# Shaping a minibinder against 5-hydroxyisourate hydrolase

Let's begin with a tyrosine. It lies in the tail of our target, bacterial 5-hydroxyisourate hydrolase, and shares the site with several histidines, a pair of arginines and some nonpolar side chains. Facing it is a minibinder of 81 residues.

Here is the target: MSTLSTHVLDTAHGSPAAGISLVLETESGTVLFEGTTNVDGRCPGVPELPTGTYRLTFSVAAYFRGRGVHLPEPPFLDRVAIDFGIADPAGHYHVPLLVSPFGYSTYRGS

And here is the starting design: QLIVEVEAEAEFRDKNGRWRRKTIEISAPAYDEDGEPIEDYDDAMDLAAELLAEAAGKIREENGGAEVPLRNIRIRAREEQ

Structure prediction before any mutation:
Amino acid sequence: MSTLSTHVLDTAHGSPAAGISLVLETESGTVLFEGTTNVDGRCPGVPELPTGTYRLTFSVAAYFRGRGVHLPEPPFLDRVAIDFGIADPAGHYHVPLLVSPFGYSTYRGS
Amino acid sequence: QLIVEVEAEAEFRDKNGRWRRKTIEISAPAYDEDGEPIEDYDDAMDLAAELLAEAAGKIREENGGAEVPLRNIRIRAREEQ
Repeated sequence: MSTLSTHVLDTAHGSPAAGISLVLETESGTVLFEGTTNVDGRCPGVPELPTGTYRLTFSVAAYFRGRGVHLPEPPFLDRVAIDFGIADPAGHYHVPLLVSPFGYSTYRGS
Repeated sequence: QLIVEVEAEAEFRDKNGRWRRKTIEISAPAYDEDGEPIEDYDDAMDLAAELLAEAAGKIREENGGAEVPLRNIRIRAREEQ
């Protein structure tokens, strides 16, 4: 089983994205975890995962609306999904997000 | 020894309400909370993002709590050698 973590930075405000909702799913759409980032922009309690393909989805528009940001209707970014693979059966995976209302990035160290 | 590097352009309102710009540049060896070297690239990249957030937070505190939009963000981790 491999561990999974995330860390969300709100680049529009220059702060951790506290209170963003996220959902972890299998490739088939089975929900494995639902959570909300803490004050540090992290979300503890994600279960360990076997090798496989997963989707981590962040509710970006809801987050920015909650911060009082006026967004277009419909918003340019609503939900941001990252499809990723776990190939190491006993590894650690970090799936982070840098996000603004109009753009996002994810990254891995190598 | 992994080295984290951060570059970003910070924009903020100063205490007089004027827009200012400051370049955030950080280059530092990667250590965890216990002072141990970080050897995992993903953990080092996470540290880099945390350092960026801290730098933006300091600018915000120094300028009356105004938001600090970040642009042109580059973060990376590399081997020292």

Every structure and every shift in binding we discuss is a computed prediction, unconfirmed by measurement.

The binder lays a helix across the site, with further contacts from the loops and strands that follow. Each mutant is made from the best design so far and compared with it.

## D46S

On that helix, the binder's Asp46 hydrogen-bonds to the target's His7 and His94 and forms a salt bridge with its Arg42. The D46S mutation is predicted to compromise affinity. The mutant has no reliable placement, but serine is uncharged and probably too short to reach all those partners.

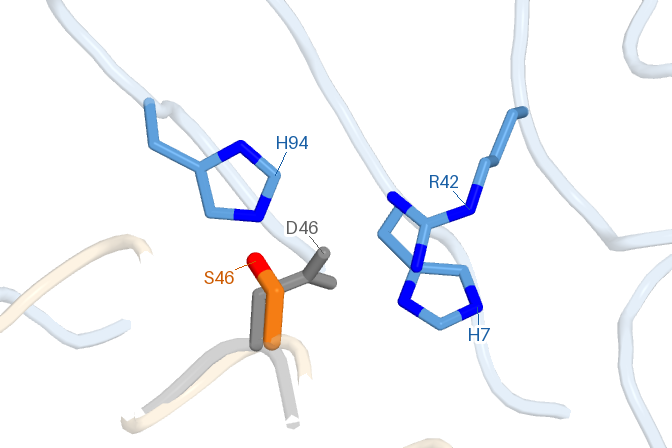
D46S laid onto the earlier design's pose, with the old side chain gray, the new one orange, and target His7, Arg42 and His94 blue. Only one of the repeated predictions is pictured each time, with dashes for its possible hydrogen bonds; only those that persist from model to model count as bonds in the text.

## D46Q

Now glutamine, longer and neutral, replaces the same aspartate beside the target's histidines and Arg42. Against the best design so far, the computed outcome is negative for binding. Where this mutant sits is uncertain, but an ability to hydrogen-bond does not seem to be enough.

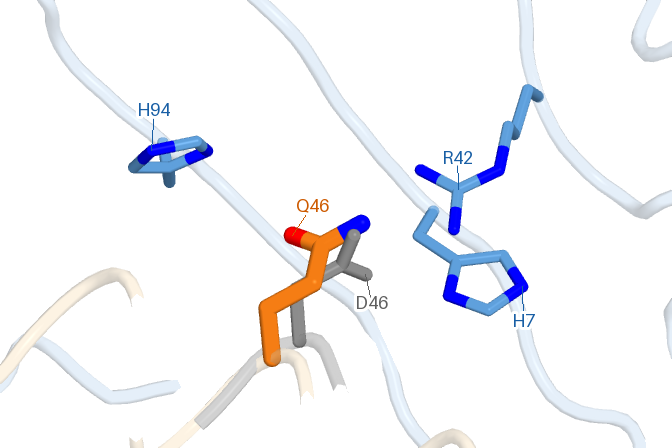
D46Q beside target His7, Arg42 and His94.

## D46G

Glycine removes the side chain that makes those polar contacts altogether. Predicted binding deteriorates, again without a dependable pose. Beyond losing the charge, glycine may loosen the helix. Asp46 stays.

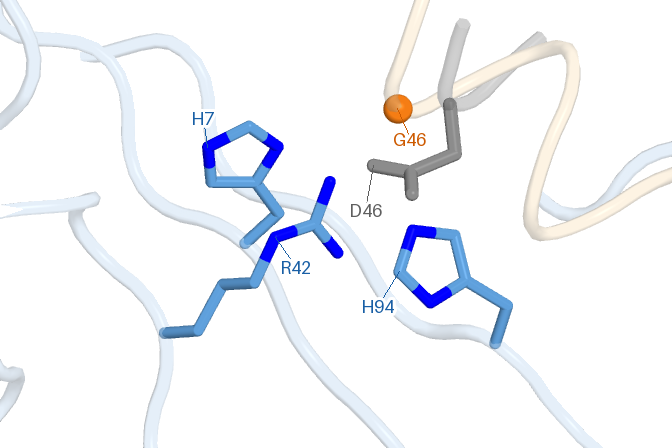
D46G with target His7, Arg42 and His94.

## A53L

Farther along the helix, the binder's Ala53 just grazes the target's Leu9. The A53L mutation boosts predicted affinity.

Leu53 nestles against target Leu9, Ser15 and Pro16, so it probably fills a largely nonpolar space that alanine leaves open. Elsewhere on the binder, Ala49 gains contact with target Leu9 as Leu52 loses it, and Asp42 gains a hydrogen bond to the backbone of target His94. We carry A53L forward.

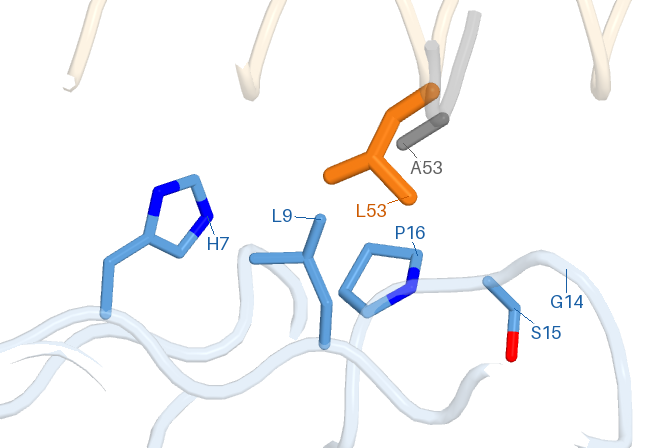
A53L among target His7, Leu9, Gly14, Ser15 and Pro16.

## D46I

Back at the binder's Asp46, we offer isoleucine to the target's His7, His94 and Arg42. The computed outcome is strongly negative for binding, and no clear pose emerges. A branched hydrocarbon presumably leaves those polar partners unsatisfied.

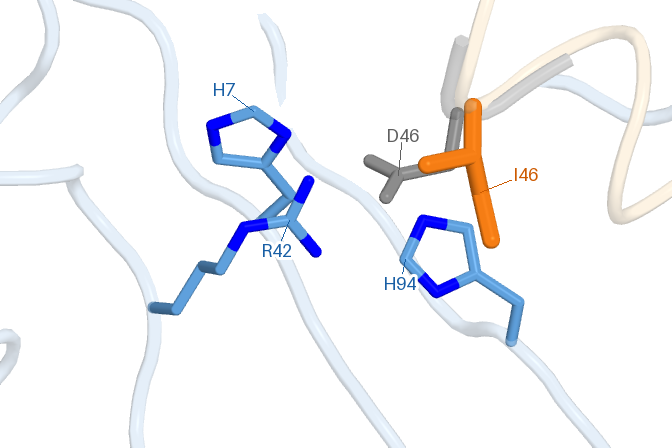
D46I facing target His7, Arg42 and His94.

## Y41N/L53D/L70E/I75V

In the binder, Tyr41 rests on target Gly109 and Ser110, Leu53 covers the patch around target Leu9, and Ile75 brushes target Tyr107. The binder's Leu70 lies against target Gly14 and makes a backbone hydrogen bond with target Thr11.

With all four replaced, predicted binding deteriorates sharply. The mutant cannot be placed with confidence. Putting acids where leucines meet the target is a plausible cost, though we cannot single out one mutation.

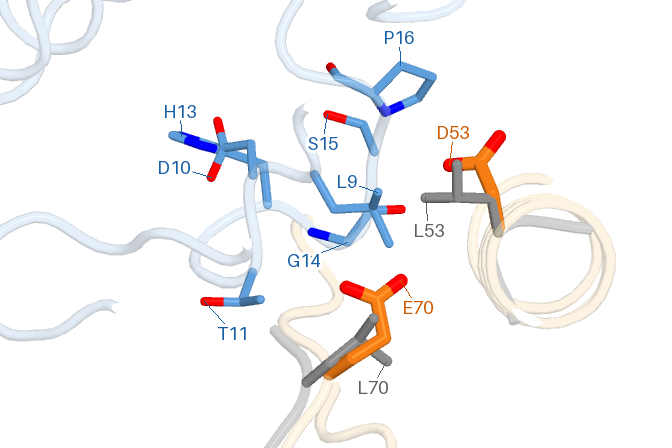
L53D/L70E laid onto the earlier design's pose, near target Leu9, Thr11, Gly14 and Pro16.

## P69N

The binder's Pro69 only skims the target's Thr11, Ala12 and His13. The P69N mutation is predicted to spare affinity. Asn69 still skims the first two, while binder Val68 loses its backbone hydrogen bond with target His13. This side chain seems peripheral, and we keep proline for now.

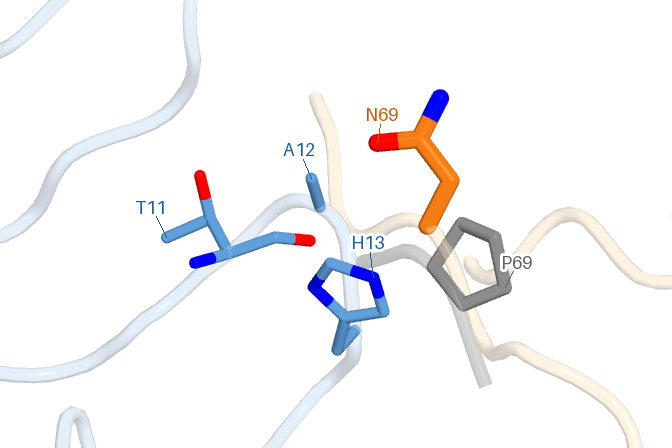
P69N alongside target Thr11, Ala12 and His13.

## L70Y

Next door, tyrosine replaces the binder's Leu70, which touches target Gly14 and pairs its backbone with target Thr11. The computed outcome is strongly negative for binding. We have no trustworthy pose, but the ring may be too bulky for a spot where the backbones come so close.

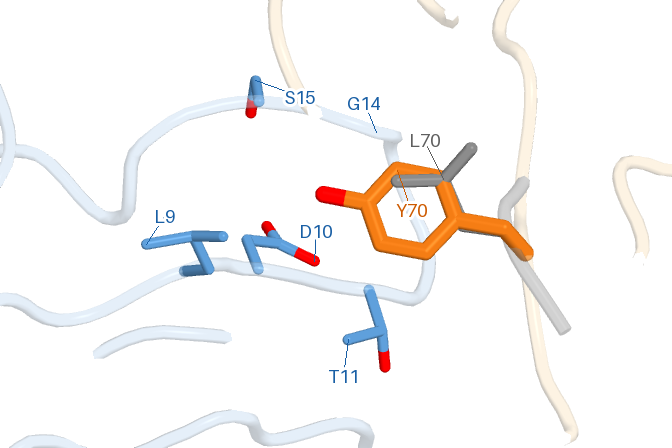
L70Y near target Leu9, Thr11 and Gly14.

## D40V/D42N/D46P/E50R

Four binder acids change here. Asp40 grazes target His92, and Asp42 forms a salt bridge with target Arg108 and hydrogen-bonds to the backbone of target His94 and Gly109. Asp46 and Glu50 both engage the target's His7 and Arg42.

Predicted binding deteriorates steeply, leaving no settled pose. Likely contributors include lost salt bridges, a proline within the helix and a new arginine facing a target arginine, but their shares are unknown.

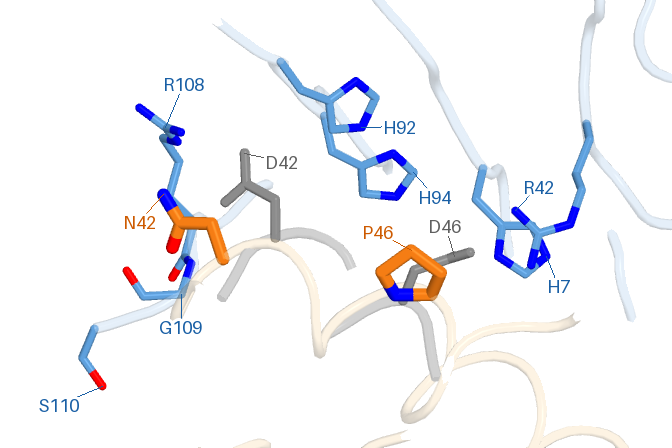
D42N/D46P laid onto the earlier design's pose, with target His7, Arg42, His94 and Arg108.

## D46S with Leu53 in place

We revisit serine in the design that carries Leu53, where binder Asp46 still engages target His7, His94 and Arg42. The D46S mutation severely compromises predicted affinity. The pose is again unresolved, and the added leucine apparently cannot make up for the missing carboxylate.

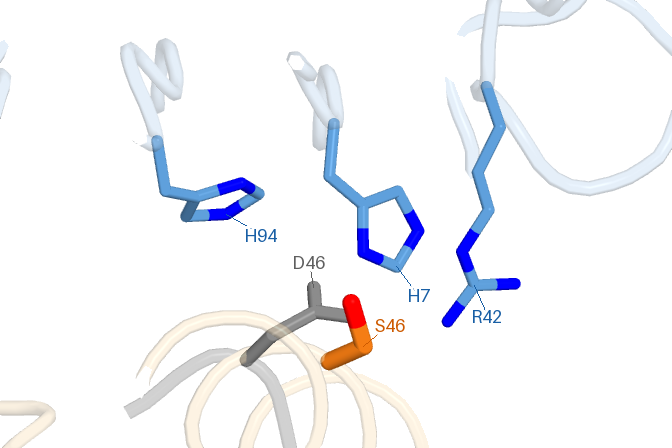
D46S next to target His7, Arg42 and His94.

## A49E/V68T/P69N/A77H

The binder's Ala49 touches target Leu9, and its Val68 makes backbone hydrogen bonds with target His13 and Gly14. Its Pro69 skims the loop around target Ala12, and its Ala77 just reaches target Ser110. Against the best design so far, the computed outcome is strongly positive for binding.

Glu49 now hydrogen-bonds to the target's His7, His94 and Tyr107, the tyrosine we began with, and lies against target Leu9 and Pro96. Binder Asp46 gives up its hydrogen bonds to those histidines but keeps its salt bridge. His77 meets target Gly109 and Ser110, bonding to the latter's backbone, and binder Asp42 gains contact with target Tyr93. Thr68 keeps the bond to target Gly14 alone, and Asn69 stays peripheral.

The glutamate's network is an attractive explanation, but these mutations arrive together and share the credit. We carry all four forward.

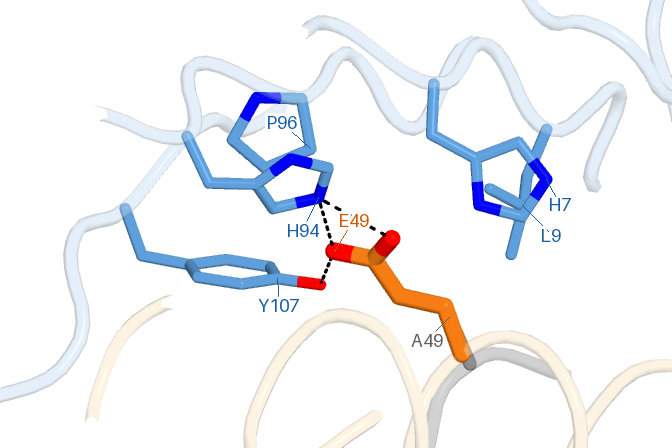
A49E among target His7, Leu9, His94, Pro96 and Tyr107.

## E50D

The binder's Glu50 leans on target His7 and pairs with target Arg42. With an acid one carbon shorter, predicted binding improves.

Asp50 keeps the salt bridge and drops the histidine contact. Binder His77 leaves target Ser110 and bonds to the backbone of target Gly109, which binder Met45 no longer touches. The shorter side chain may be easier to hold in place, though the contacts do not clearly explain the gain. We carry E50D forward.

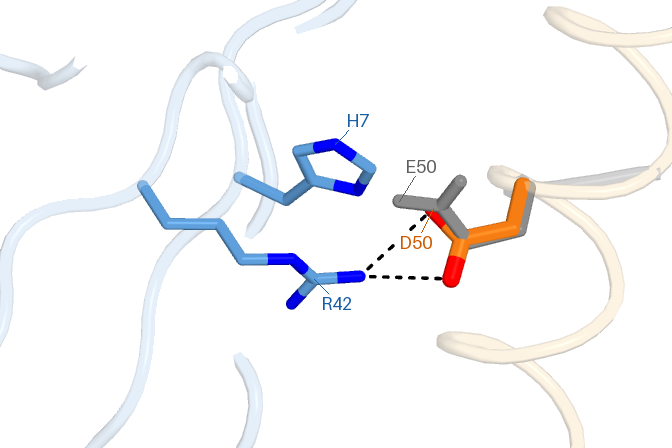
E50D beside target His7 and Arg42.

## E49M

Methionine now replaces the binder's Glu49, the hydrogen-bonding partner of target His7, His94 and Tyr107. The E49M mutation greatly compromises predicted affinity.

Met49 touches target His7 and Leu98 but makes none of those bonds, and binder Asp46 regains its bond to target His7. Since methionine has similar reach, we can infer that the carboxylate matters more here than simply filling space.

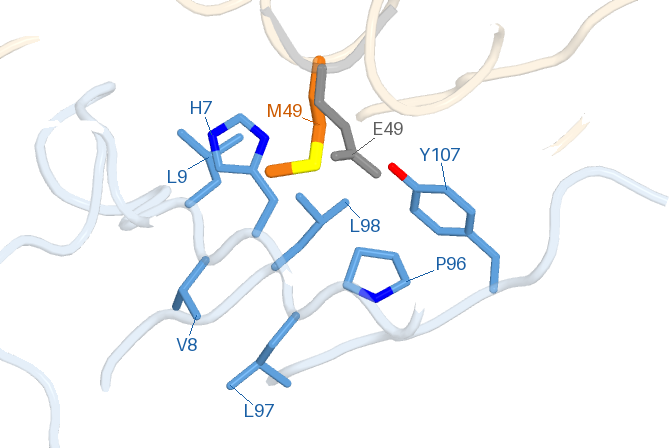
E49M with target His7, Leu9, Pro96, Leu98 and Tyr107.

## D42M

The binder's Asp42 sits against target Tyr93 and His94, bonds to the backbone of target His94 and Gly109, and pairs with target Arg108. With methionine here, the computed outcome is strongly negative for binding.

Met42 contacts target His92, Tyr93, His94 and Arg108, yet the salt bridge and hydrogen bonds are gone, as is binder His77's bond to target Gly109. Close contact seems a poor substitute for matched polar chemistry.

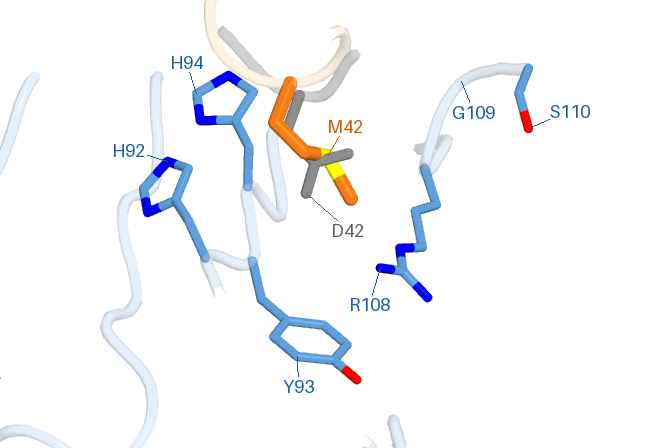
D42M among target His92, Tyr93, His94, Arg108 and Gly109.

## Y41E

The binder's Tyr41 rests on the very end of the target, Gly109 and Ser110. With glutamate in its place, predicted binding holds steady. Glu41 keeps only the glycine contact, suggesting that the ring is dispensable. With no gain, Tyr41 stays.

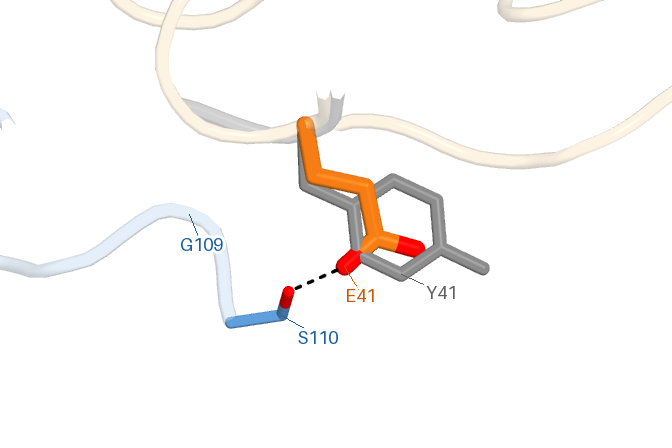
Y41E beside target Gly109 and Ser110.

## D40S/Y41D/E49M/L53A

Here we change the binder's Asp40, near target His92, and its Tyr41, on the target's tail. We also change its Glu49, bonded to target His7, His94 and Tyr107, and its Leu53, on target Leu9, Ser15 and Pro16. Together the mutations severely compromise predicted affinity.

Ser40 has no lasting contact, Asp41 touches target Gly109, and Ala53 reaches only target Pro16. Met49 keeps many of glutamate's neighbours without its hydrogen bonds. The earlier single mutations point to positions 49 and 53 as the likely causes.

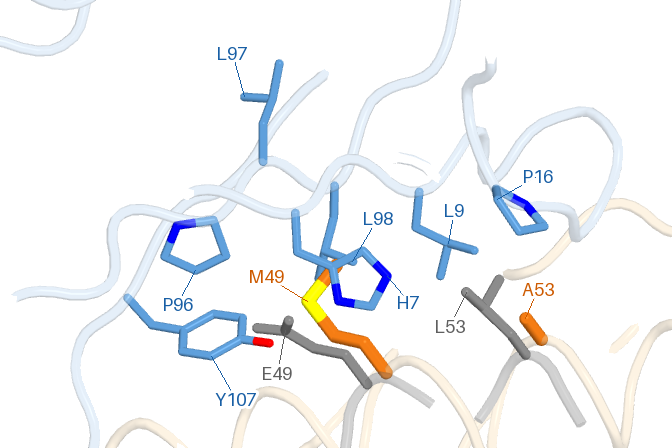
E49M/L53A with target His7, Leu9, Pro16, Pro96 and Tyr107.

## R60T

The binder's Arg60 hydrogen-bonds to the backbone of target His13 and Gly14. With threonine, modelled binding holds steady. Thr60 makes no persistent contact with the target, so perhaps those bonds are worth little more than bonds to water. We keep Arg60.

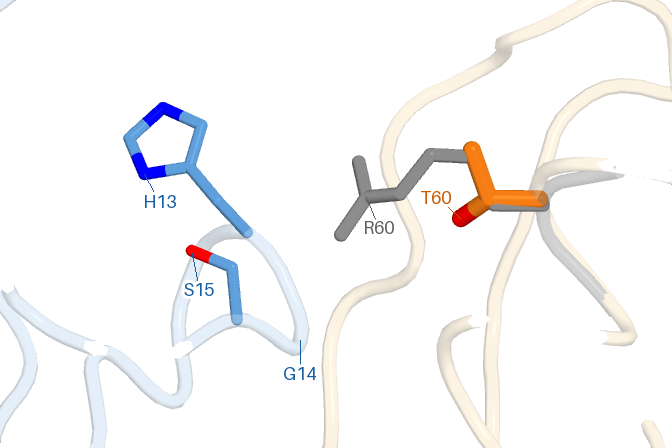
R60T near target His13, Gly14 and Ser15.

## What this target wants

The best design overall carries A49E/E50D/A53L/V68T/P69N/A77H. It is predicted to bind far better than the starting design, and its interface is modelled with confidence.

Its sequence is: QLIVEVEAEAEFRDKNGRWRRKTIEISAPAYDEDGEPIEDYDDAMDLAEDLLLEAAGKIREENGGAETNLRNIRIRHREEQ

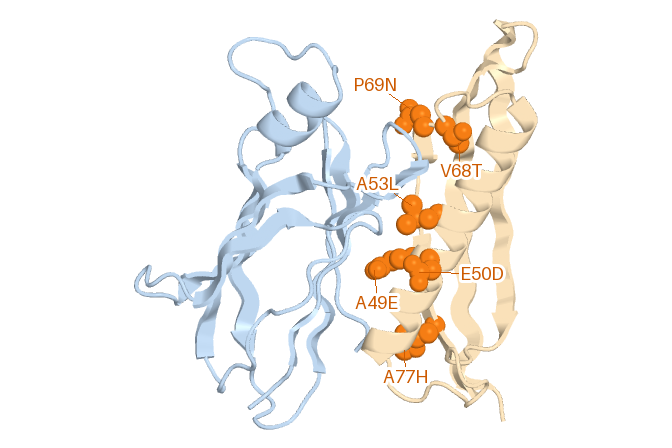
The final complex, with the target pale blue, the binder pale orange, and side chains that differ from the start as orange spheres.

So what do we take home? The predictions favor a row of acids along the binder's helix. Glu49 reaches the target's His7, His94 and Tyr107, while Asp42 engages target Arg108 and nearby backbone. Methionine at either position is predicted to cost a great deal. Binder Asp46 and Asp50 pair with target Arg42, with aspartate preferred over glutamate at 50. Every replacement tried at 46 lowers predicted binding, although all come before Glu49 is present.

Beside the acids, the predictions favor leucine at binder position 53, covering target Leu9 and Pro16, and leucine at 70, close to the target's backbone. Binder positions 41, 60 and 69 tolerate the single changes tried, while the separate worth of Thr68 and His77 remains unknown. On this evidence, avoid neutralizing the central acids, shrinking Leu53 or putting a bulky ring at position 70.